Editing a minibinder against a Streptomycetaceae DUF4873 protein

The target was a DUF4873 domain-containing protein from the Streptomycetaceae, and the sequence used may represent just one domain of it.

Target sequence: MSATPRAPYDGPAVVLVGGQEIPVHARLMVTMCTRLGEEWGGEVTPEQDVDLNWLLHANDSASVRTDRGEAAILPQPDAVIDSEHQRIPVKGSGLPPF

The site on the target ran from an acidic loop bearing D49 and D51, across a helix displaying W54, H57 and A58, to a loop with N59 and D60. Alongside lay the strand residues L74, P75 and K91, with Q76 leading into a helical stretch that held P77, D78, V80 and I81. The binder was an 83-residue miniprotein that faced this surface with its first and third helices.

Starting binder sequence: QRALIRRRRRLILRVIYDFVQDNIDLVLRLLLGGGGEAADAYREIRRRFRRRLRENGFSEDDFDFYFRPLMNFIPHWFRFYYQ

In silico complex, binder last:
């Protein structure tokens, strides 16, 4: 395994949810390194007038895609989201897509 | 129009979150229990959630529509906090 820390991602991405591709700004980072790998997460903010928080909670699964990869995400269940400024905290699964 | 829909969505997600927090033992029984225990938990969750929706001003016609999000939420909630 690489010993070099993974740099945070701050840039454009796409959330795939409910059969839709939603352009977002993503801020993703490694939150913890364990024996099982890297835990990662961050925030996504839709670039369209779409209720992304609802879409993430109302559907079985979602993923985030960057120019470096794609991975599953879960929205934070207890997040309080401003409907006009949706900064949605998420947790990733599997290999970080950054 | 969109504002009203989004407000209702925020309300139901709050109701769902609070419901799970208020019934953690029952939710864990659903997820981790044996077959009969989990089936009993499912029936009680369904009963309590129907009541909780009525208490928060949702009609009986909305029950099945909001029960699906609850059932999606429960495993996501567990994975988010316990994995």
């Amino acid at each position: 395994m690489s010993a070099t820390p993974r740099a945070p991602y701050d840039g454009p991405a796409v959330v795939l949810v409910g059969g839709q591709e939603i352009p977002v700004h993503a801020r993703l980072m490694v939150t913890m390194c364990t024996r099982l790998g890297e835990e990662w997460g961050g925030e996504v903010t839709p670039e369209q007038d779409v209720d992304l928080n609802w879409l993430l909670h109302a559907n079985d699964s979602a993923s985030v895609r960057t120019d470096r990869g794609e991975a599953a995400i879960l929205p934070q269940p207890d997040a309080v989201i401003d409907s006009e400024h949706q900064r949605i905290p998420v947790k990733g699964s599997g290999l970080p897509p950054f | 129009q969109r504002a009203l829909i989004r407000r209702r969505r925020r309300l139901i997600l709050r109701v769902i979150y609070d419901f799970v927090q208020d019934n953690i033992d029952l939710v864990l029984r659903l997820l981790l229990g044996g077959g009969g225990e989990a089936a009993d938990a499912y029936r009680e969750i369904r009963r309590r959630f129907r009541r909780r929706l009525r208490e928060n001003g949702f009609s009986e016609d909305d029950f099945d529509f909001y029960f699906r999000p609850l059932m999606n939420f429960i495993p996501h909630w567990f994975r988010f906090y316990y994995q």

Every structure and every change in binding described here came from computation, not from measurement. At each step, edits were made to the binder and judged against the parent sequence, meaning the best design up to that point.

Step 1. Y17R and H76E were made together, and the modelled interaction got weaker. In the first helix, the binder's Y17 had packed against the target's P77 and D78, whereas arginine kept only D78. In the third helix, the binder's H76 had rested on the target's D60 and L74 and hydrogen-bonded to the backbone of D60. Glutamate lost that bond and merely grazed its surroundings. Removing a ring from the proline could have been costly, as could bringing a negative charge near an aspartate, but the two effects were not separated. Neither edit was kept.

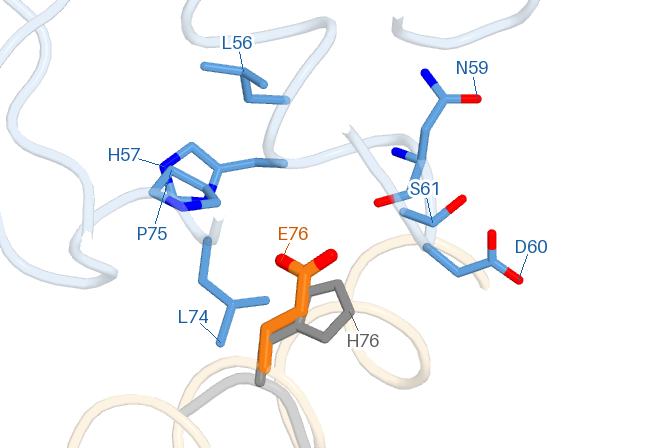
The binder's H76E edit, with the old side chain in gray, the new one in orange, and target residues including H57, N59, D60 and L74 in blue. The close-ups each come from a single predicted structure, whose polar contacts are dashed; only those that persist from model to model count as bonds in the text.

Step 2. With D18N and F65E, the modelled interface improved. Neither position, in the first and third helices respectively, made steady contact with the target before or after. The visible gain was next door, where the binder's Y66 now packed on the target's W54. A small shift in how the helices sat is conceivable, but the contacts did not really explain the result or favor one edit over the other. Both entered the parent sequence.

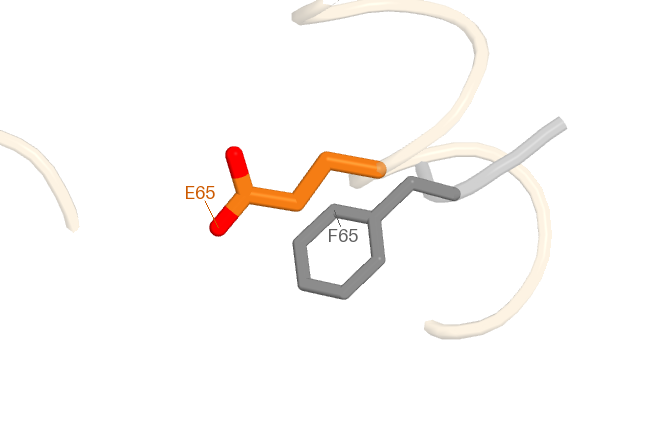
The binder's F65E edit, with no target residue near enough to be drawn.

Step 3. P69V, in the third helix, was computed to be favorable. Proline had packed on the target's W54, and valine held that contact while also reaching A58. A small branched hydrocarbon suits a nonpolar patch formed by a tryptophan and an alanine. Valine also restores the backbone NH that proline lacks, which may have steadied the helix. This edit was carried forward.

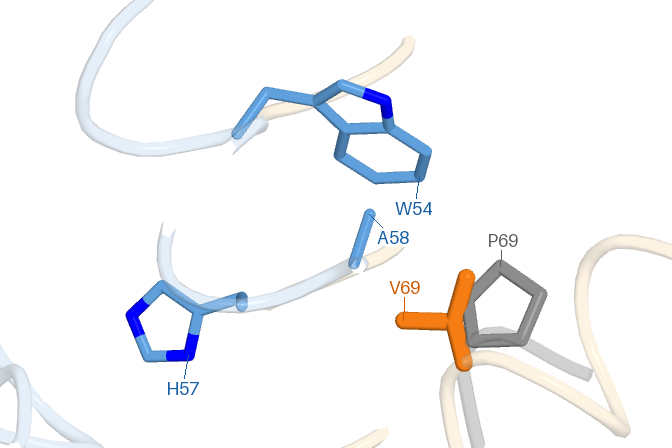
The binder's P69V edit beside target residues W54, H57 and A58.

Step 4. I12L was paired with Y81H, and the modelled interface deteriorated sharply. At binder position 12, leucine packed on the target's W54 just as isoleucine had. At position 81, tyrosine had lain against the target's P77 and hydrogen-bonded to D78, while the shorter histidine only brushed P77. The binder's Y66 also came away from the target's W54, and its N72 from the target's N59. The tyrosine's lost contacts were the more visible change, but a differently branched side chain at position 12 could also have disturbed the fit. The parent sequence stayed as it was.

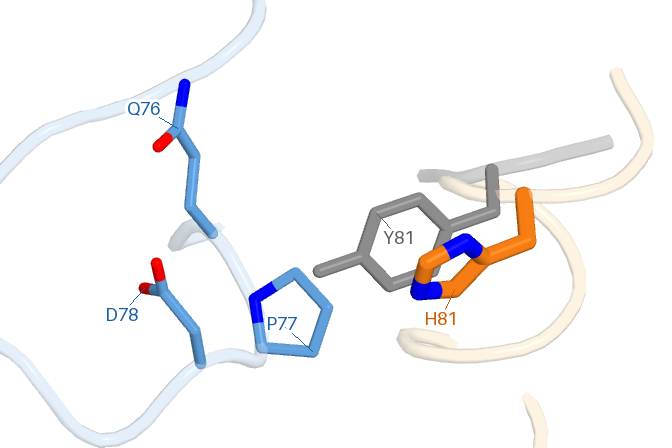
The binder's Y81H edit near target residues Q76, P77 and D78.

Step 5. After L13H, the modelled interaction was weaker. From the first helix, leucine had packed on both W54 and H57 of the target. Histidine kept H57 and found a hydrogen bond to the backbone of the target's P77, but it let go of W54. The likely lesson is that a new polar bond did not repay the loss of hydrophobic packing on the tryptophan. Leucine was retained.

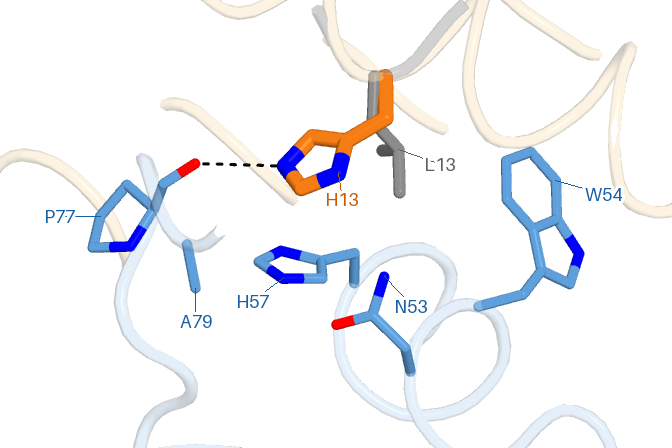
The binder's L13H edit among target residues including W54, H57 and P77.

Step 6. F80G was computed to be strongly unfavorable. Near the end of the third helix, phenylalanine had spread across the target's L74, P75, Q76, P77 and K91, with a backbone hydrogen bond to K91. Glycine made no lasting contact at all. The damage spread, as the binder's Y81 lost its bond to the target's D78 and the binder's N72 left the target's N59. The ring appeared to anchor this end of the helix, although glycine's flexibility may have added to the loss. The edit was discarded.

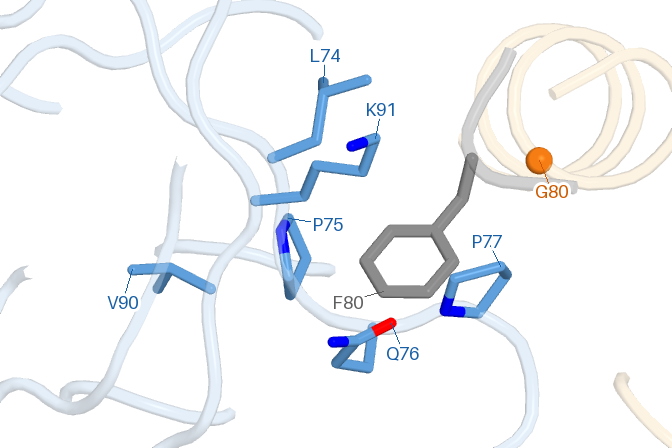
The binder's F80G edit facing target residues including L74, P75, Q76, P77 and K91.

Step 7. The edit R14K made the modelled interface deteriorate. Arginine, in the first helix, had only skimmed the target's V80, whereas lysine packed on the target's I81. The positive charge was preserved and a contact was gained, so the contacts offered no explanation for the decline. Arginine remained in the parent sequence.

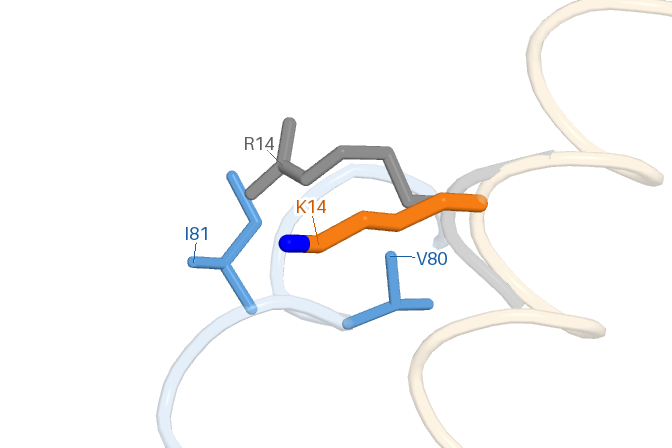
The binder's R14K edit next to target residues V80 and I81.

Step 8. Together, H76R and Y81N were computed to be unfavorable. Arginine gave up histidine's contacts with the target's D60, hydrogen-bonding instead to the backbone of H57 and lying along L74 and P75. Despite its charge, it formed no salt bridge with D60. Asparagine at binder position 81 kept neither the packing on the target's P77 nor the bond to D78, and the binder's N72 slipped off the target's N59. Either edit could have been responsible, and both were dropped.

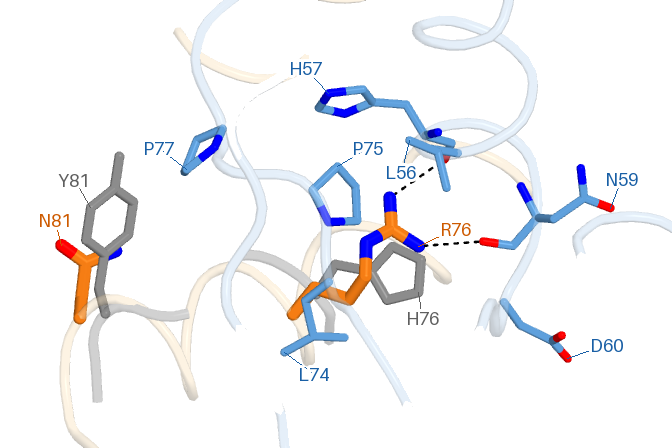
The binder's H76R and Y81N edits with target residues including H57, D60, L74, P75 and P77.

Step 9. R9A left the modelled interaction far weaker. This arginine in the first helix had done two jobs, forming a salt bridge with the target's D51 and packing against W54. With alanine, the binder could no longer be placed on the target with confidence, so no new contacts could be read. A methyl group supplies neither charge nor reach, and losing both plausibly removed an anchor. The arginine stayed.

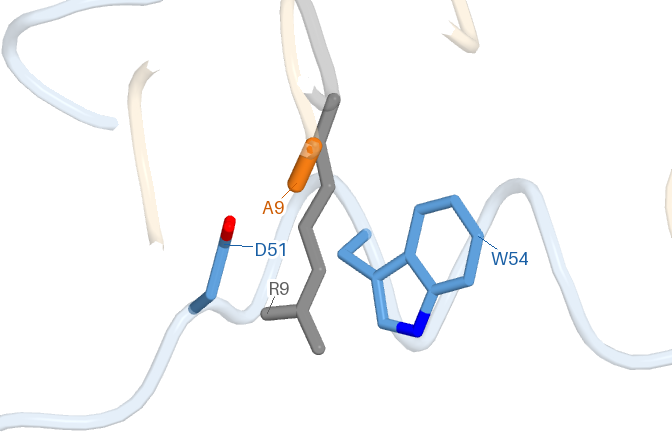
The binder's R9A edit with target residues D51 and W54.

Step 10. When L13Y was combined with Q83D, the modelled interface deteriorated greatly. Tyrosine hydrogen-bonded to the target's H57 and packed on H57 and V80, but it lacked leucine's contact with W54. At the binder's last position, aspartate only grazed the target's K91, as glutamine had. The echo of step 5 suggested that a polar ring at position 13 fits poorly beside the tryptophan, though Q83D may have contributed. Neither edit went forward.

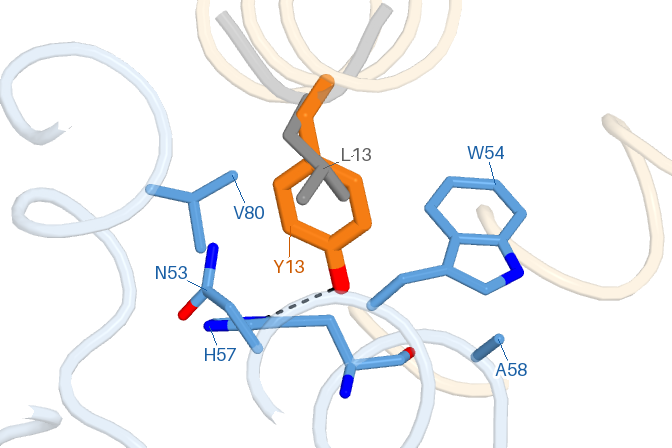
The binder's L13Y edit among target residues including W54, H57 and V80.

Step 11. H76N and F80Y came next, and the modelled interaction got stronger. Asparagine still packed on the target's L74, but it left D60 and hydrogen-bonded to the backbone of N59 instead. Tyrosine preserved phenylalanine's broad footprint and the backbone bond to the target's K91, and it added a hydrogen bond to the target's Q76. The binder's R79 lost its packing on the target's L74. A compact amide suits an exposed loop backbone, and a hydroxyl can add a polar bond without sacrificing the ring, but the credit could not be divided. Both edits joined the parent sequence.

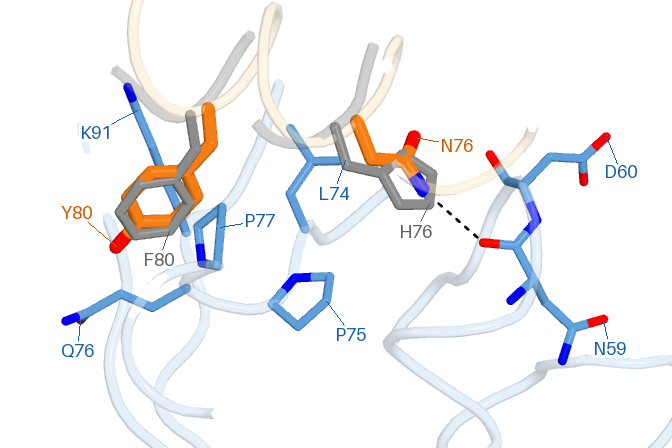
The binder's F80Y and H76N edits with target residues including N59, D60, L74, Q76, P77 and K91.

Step 12. Y66F with P75R left the modelled interface essentially unchanged. By now the binder's Y66 only brushed the target's W54, and phenylalanine did the same. Binder position 75, also in the third helix, had no steady contact as either proline or arginine. The binder's R79 gained a hydrogen bond to the backbone of the target's D60, while its Y80 and Y81 lost theirs to the target's Q76 and D78. These shifts may have offset one another, and the edits were not adopted.

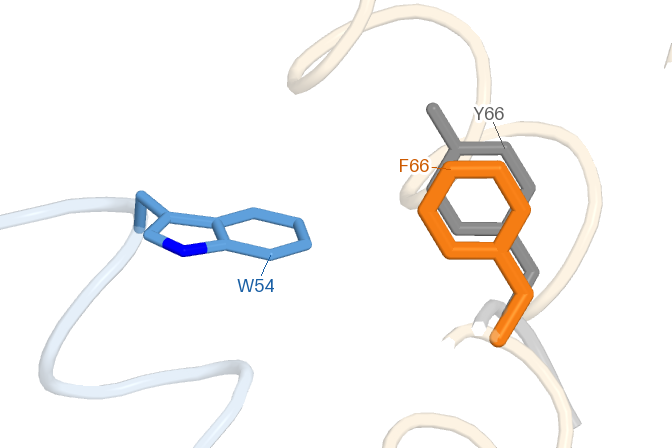
The binder's Y66F edit beside the target's W54.

Step 13. P75R alone was computed to be about neutral. Where proline had made no steady contact, arginine just reached the target's D60. The binder's R79 bonded to the backbone of that aspartate and packed on the target's L74, while the same tyrosine hydrogen bonds disappeared. This edit thus seemed sufficient for the trade seen in step 12, implying that Y66F had mattered little. The parent sequence kept its proline.

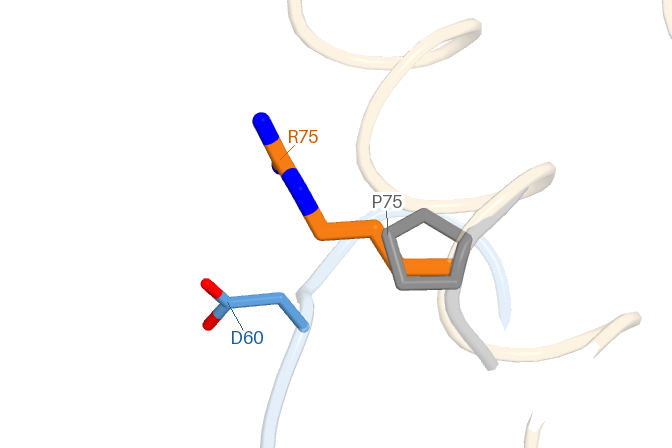
The binder's P75R edit near the target's D60.

Step 14. With N72S added to P75R, the modelled interaction again held about level. The binder's N72 had hydrogen-bonded to the backbone of the target's A58 and packed on N59 and D60. Serine kept N59 and moved its hydrogen bond to D60, with which the new arginine now formed a salt bridge. The binder's R79 regained the target's L74, but its Y80 and Y81 once more lost their bonds to the target's Q76 and D78. Even a well-matched charge pair brought no net gain, perhaps because it competes with water. Neither edit was kept.

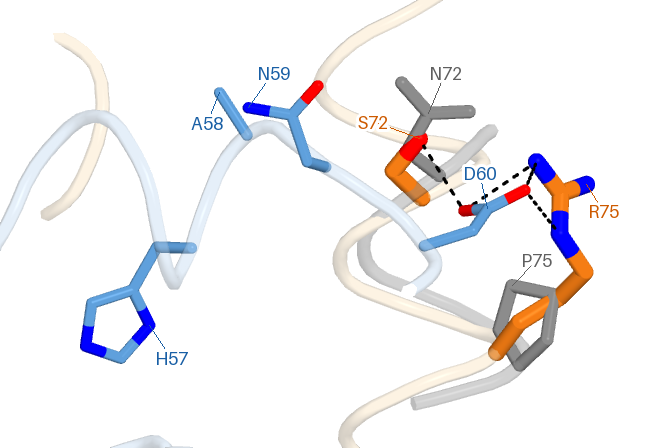
The binder's N72S and P75R edits with target residues H57, A58, N59 and D60.

Step 15. R9L and R10H, neighbors in the first helix, were computed to be unfavorable. Leucine preserved the packing on the target's W54 but could not form the salt bridge to D51. Histidine packed on the target's S83, where arginine had only grazed N53 and S83. Read alongside step 9, this suggested that a long nonpolar side chain covers only part of the job at position 9, although the effect of R10H was not isolated. Both arginines were retained.

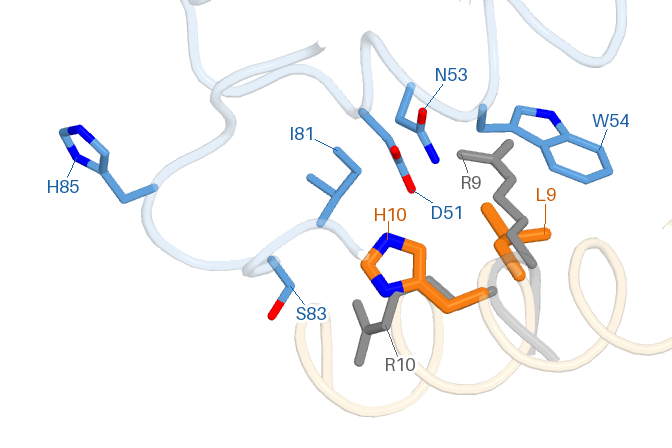
The binder's R9L and R10H edits with target residues including D51, N53, W54 and S83.

Step 16. R6W and Y81K produced little net change in the modelled interface. The binder's R6 had formed a salt bridge with the target's D49, bonded to its backbone and packed on D51. Tryptophan replaced this with packing on the target's V50, D51 and S83. Lysine at binder position 81 lost the tyrosine's hold on the target's P77 and D78. The binder's Q83 gained a backbone hydrogen bond to the target's K91, while its Y80 lost the bond to the target's Q76. Either the gains balanced the losses, or the lost contacts were less important than they looked. The parent sequence was unchanged.

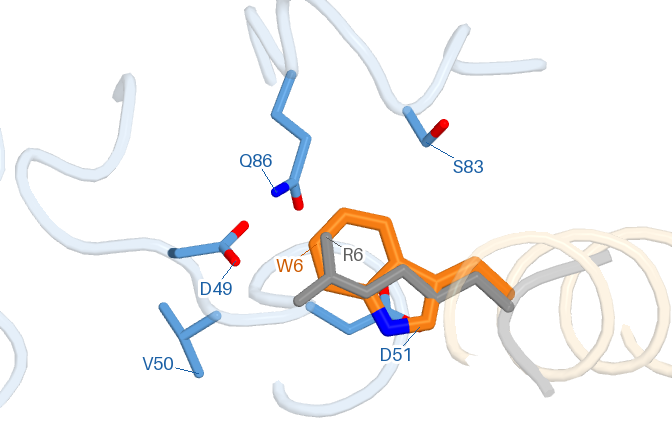
The binder's R6W edit among target residues D49, V50, D51, S83 and Q86.

The best design overall was the one from step 11, carrying D18N, F65E, P69V, H76N and F80Y. Its interface was modelled with confidence, and its predicted binding was far better than that of the starting design.

Final binder sequence: QRALIRRRRRLILRVIYNFVQDNIDLVLRLLLGGGGEAADAYREIRRRFRRRLRENGFSEDDFDEYFRVLMNFIPNWFRYYYQ

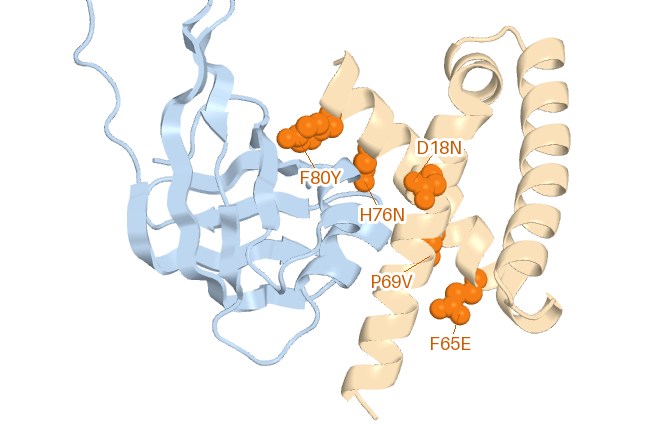
The whole final complex, with the target in pale blue, the binder in pale orange, and the side chains that differ from the start as orange spheres.

What, then, did this target want from a binder? On the first helix, the predictions favored arginine at position 9, able both to pair with the target's D51 and to lie against W54. They favored aliphatic side chains around that tryptophan, with leucine at binder position 13 and valine at 69, accompanied by isoleucine at 12. The binder's R2 and R6 paired with the target's D49, although R6 was replaced without net cost in one combination.

On the third helix, the predictions favored an aromatic ring at position 80, spanning the target's L74 to P77 and K91. The best design had tyrosine there, with small neutral amides at binder positions 72 and 76 bonding to the target's backbone at A58 and N59. The binder's Y17, F73, W77 and Y81 gathered around the target's P77, though none was tested alone and Y81 was not always needed.

The predictions argued against stripping the side chains from binder positions 9 and 80, placing polar rings at 13, or swapping arginine for lysine at 14. Less firmly, since those edits came in pairs, they also disfavored a charge at 76. Extra bonds to the target's D60 brought no computed benefit when contacts elsewhere were lost, and the favored design kept its packing on the target's W54 and P77 while adding polar bonds around it.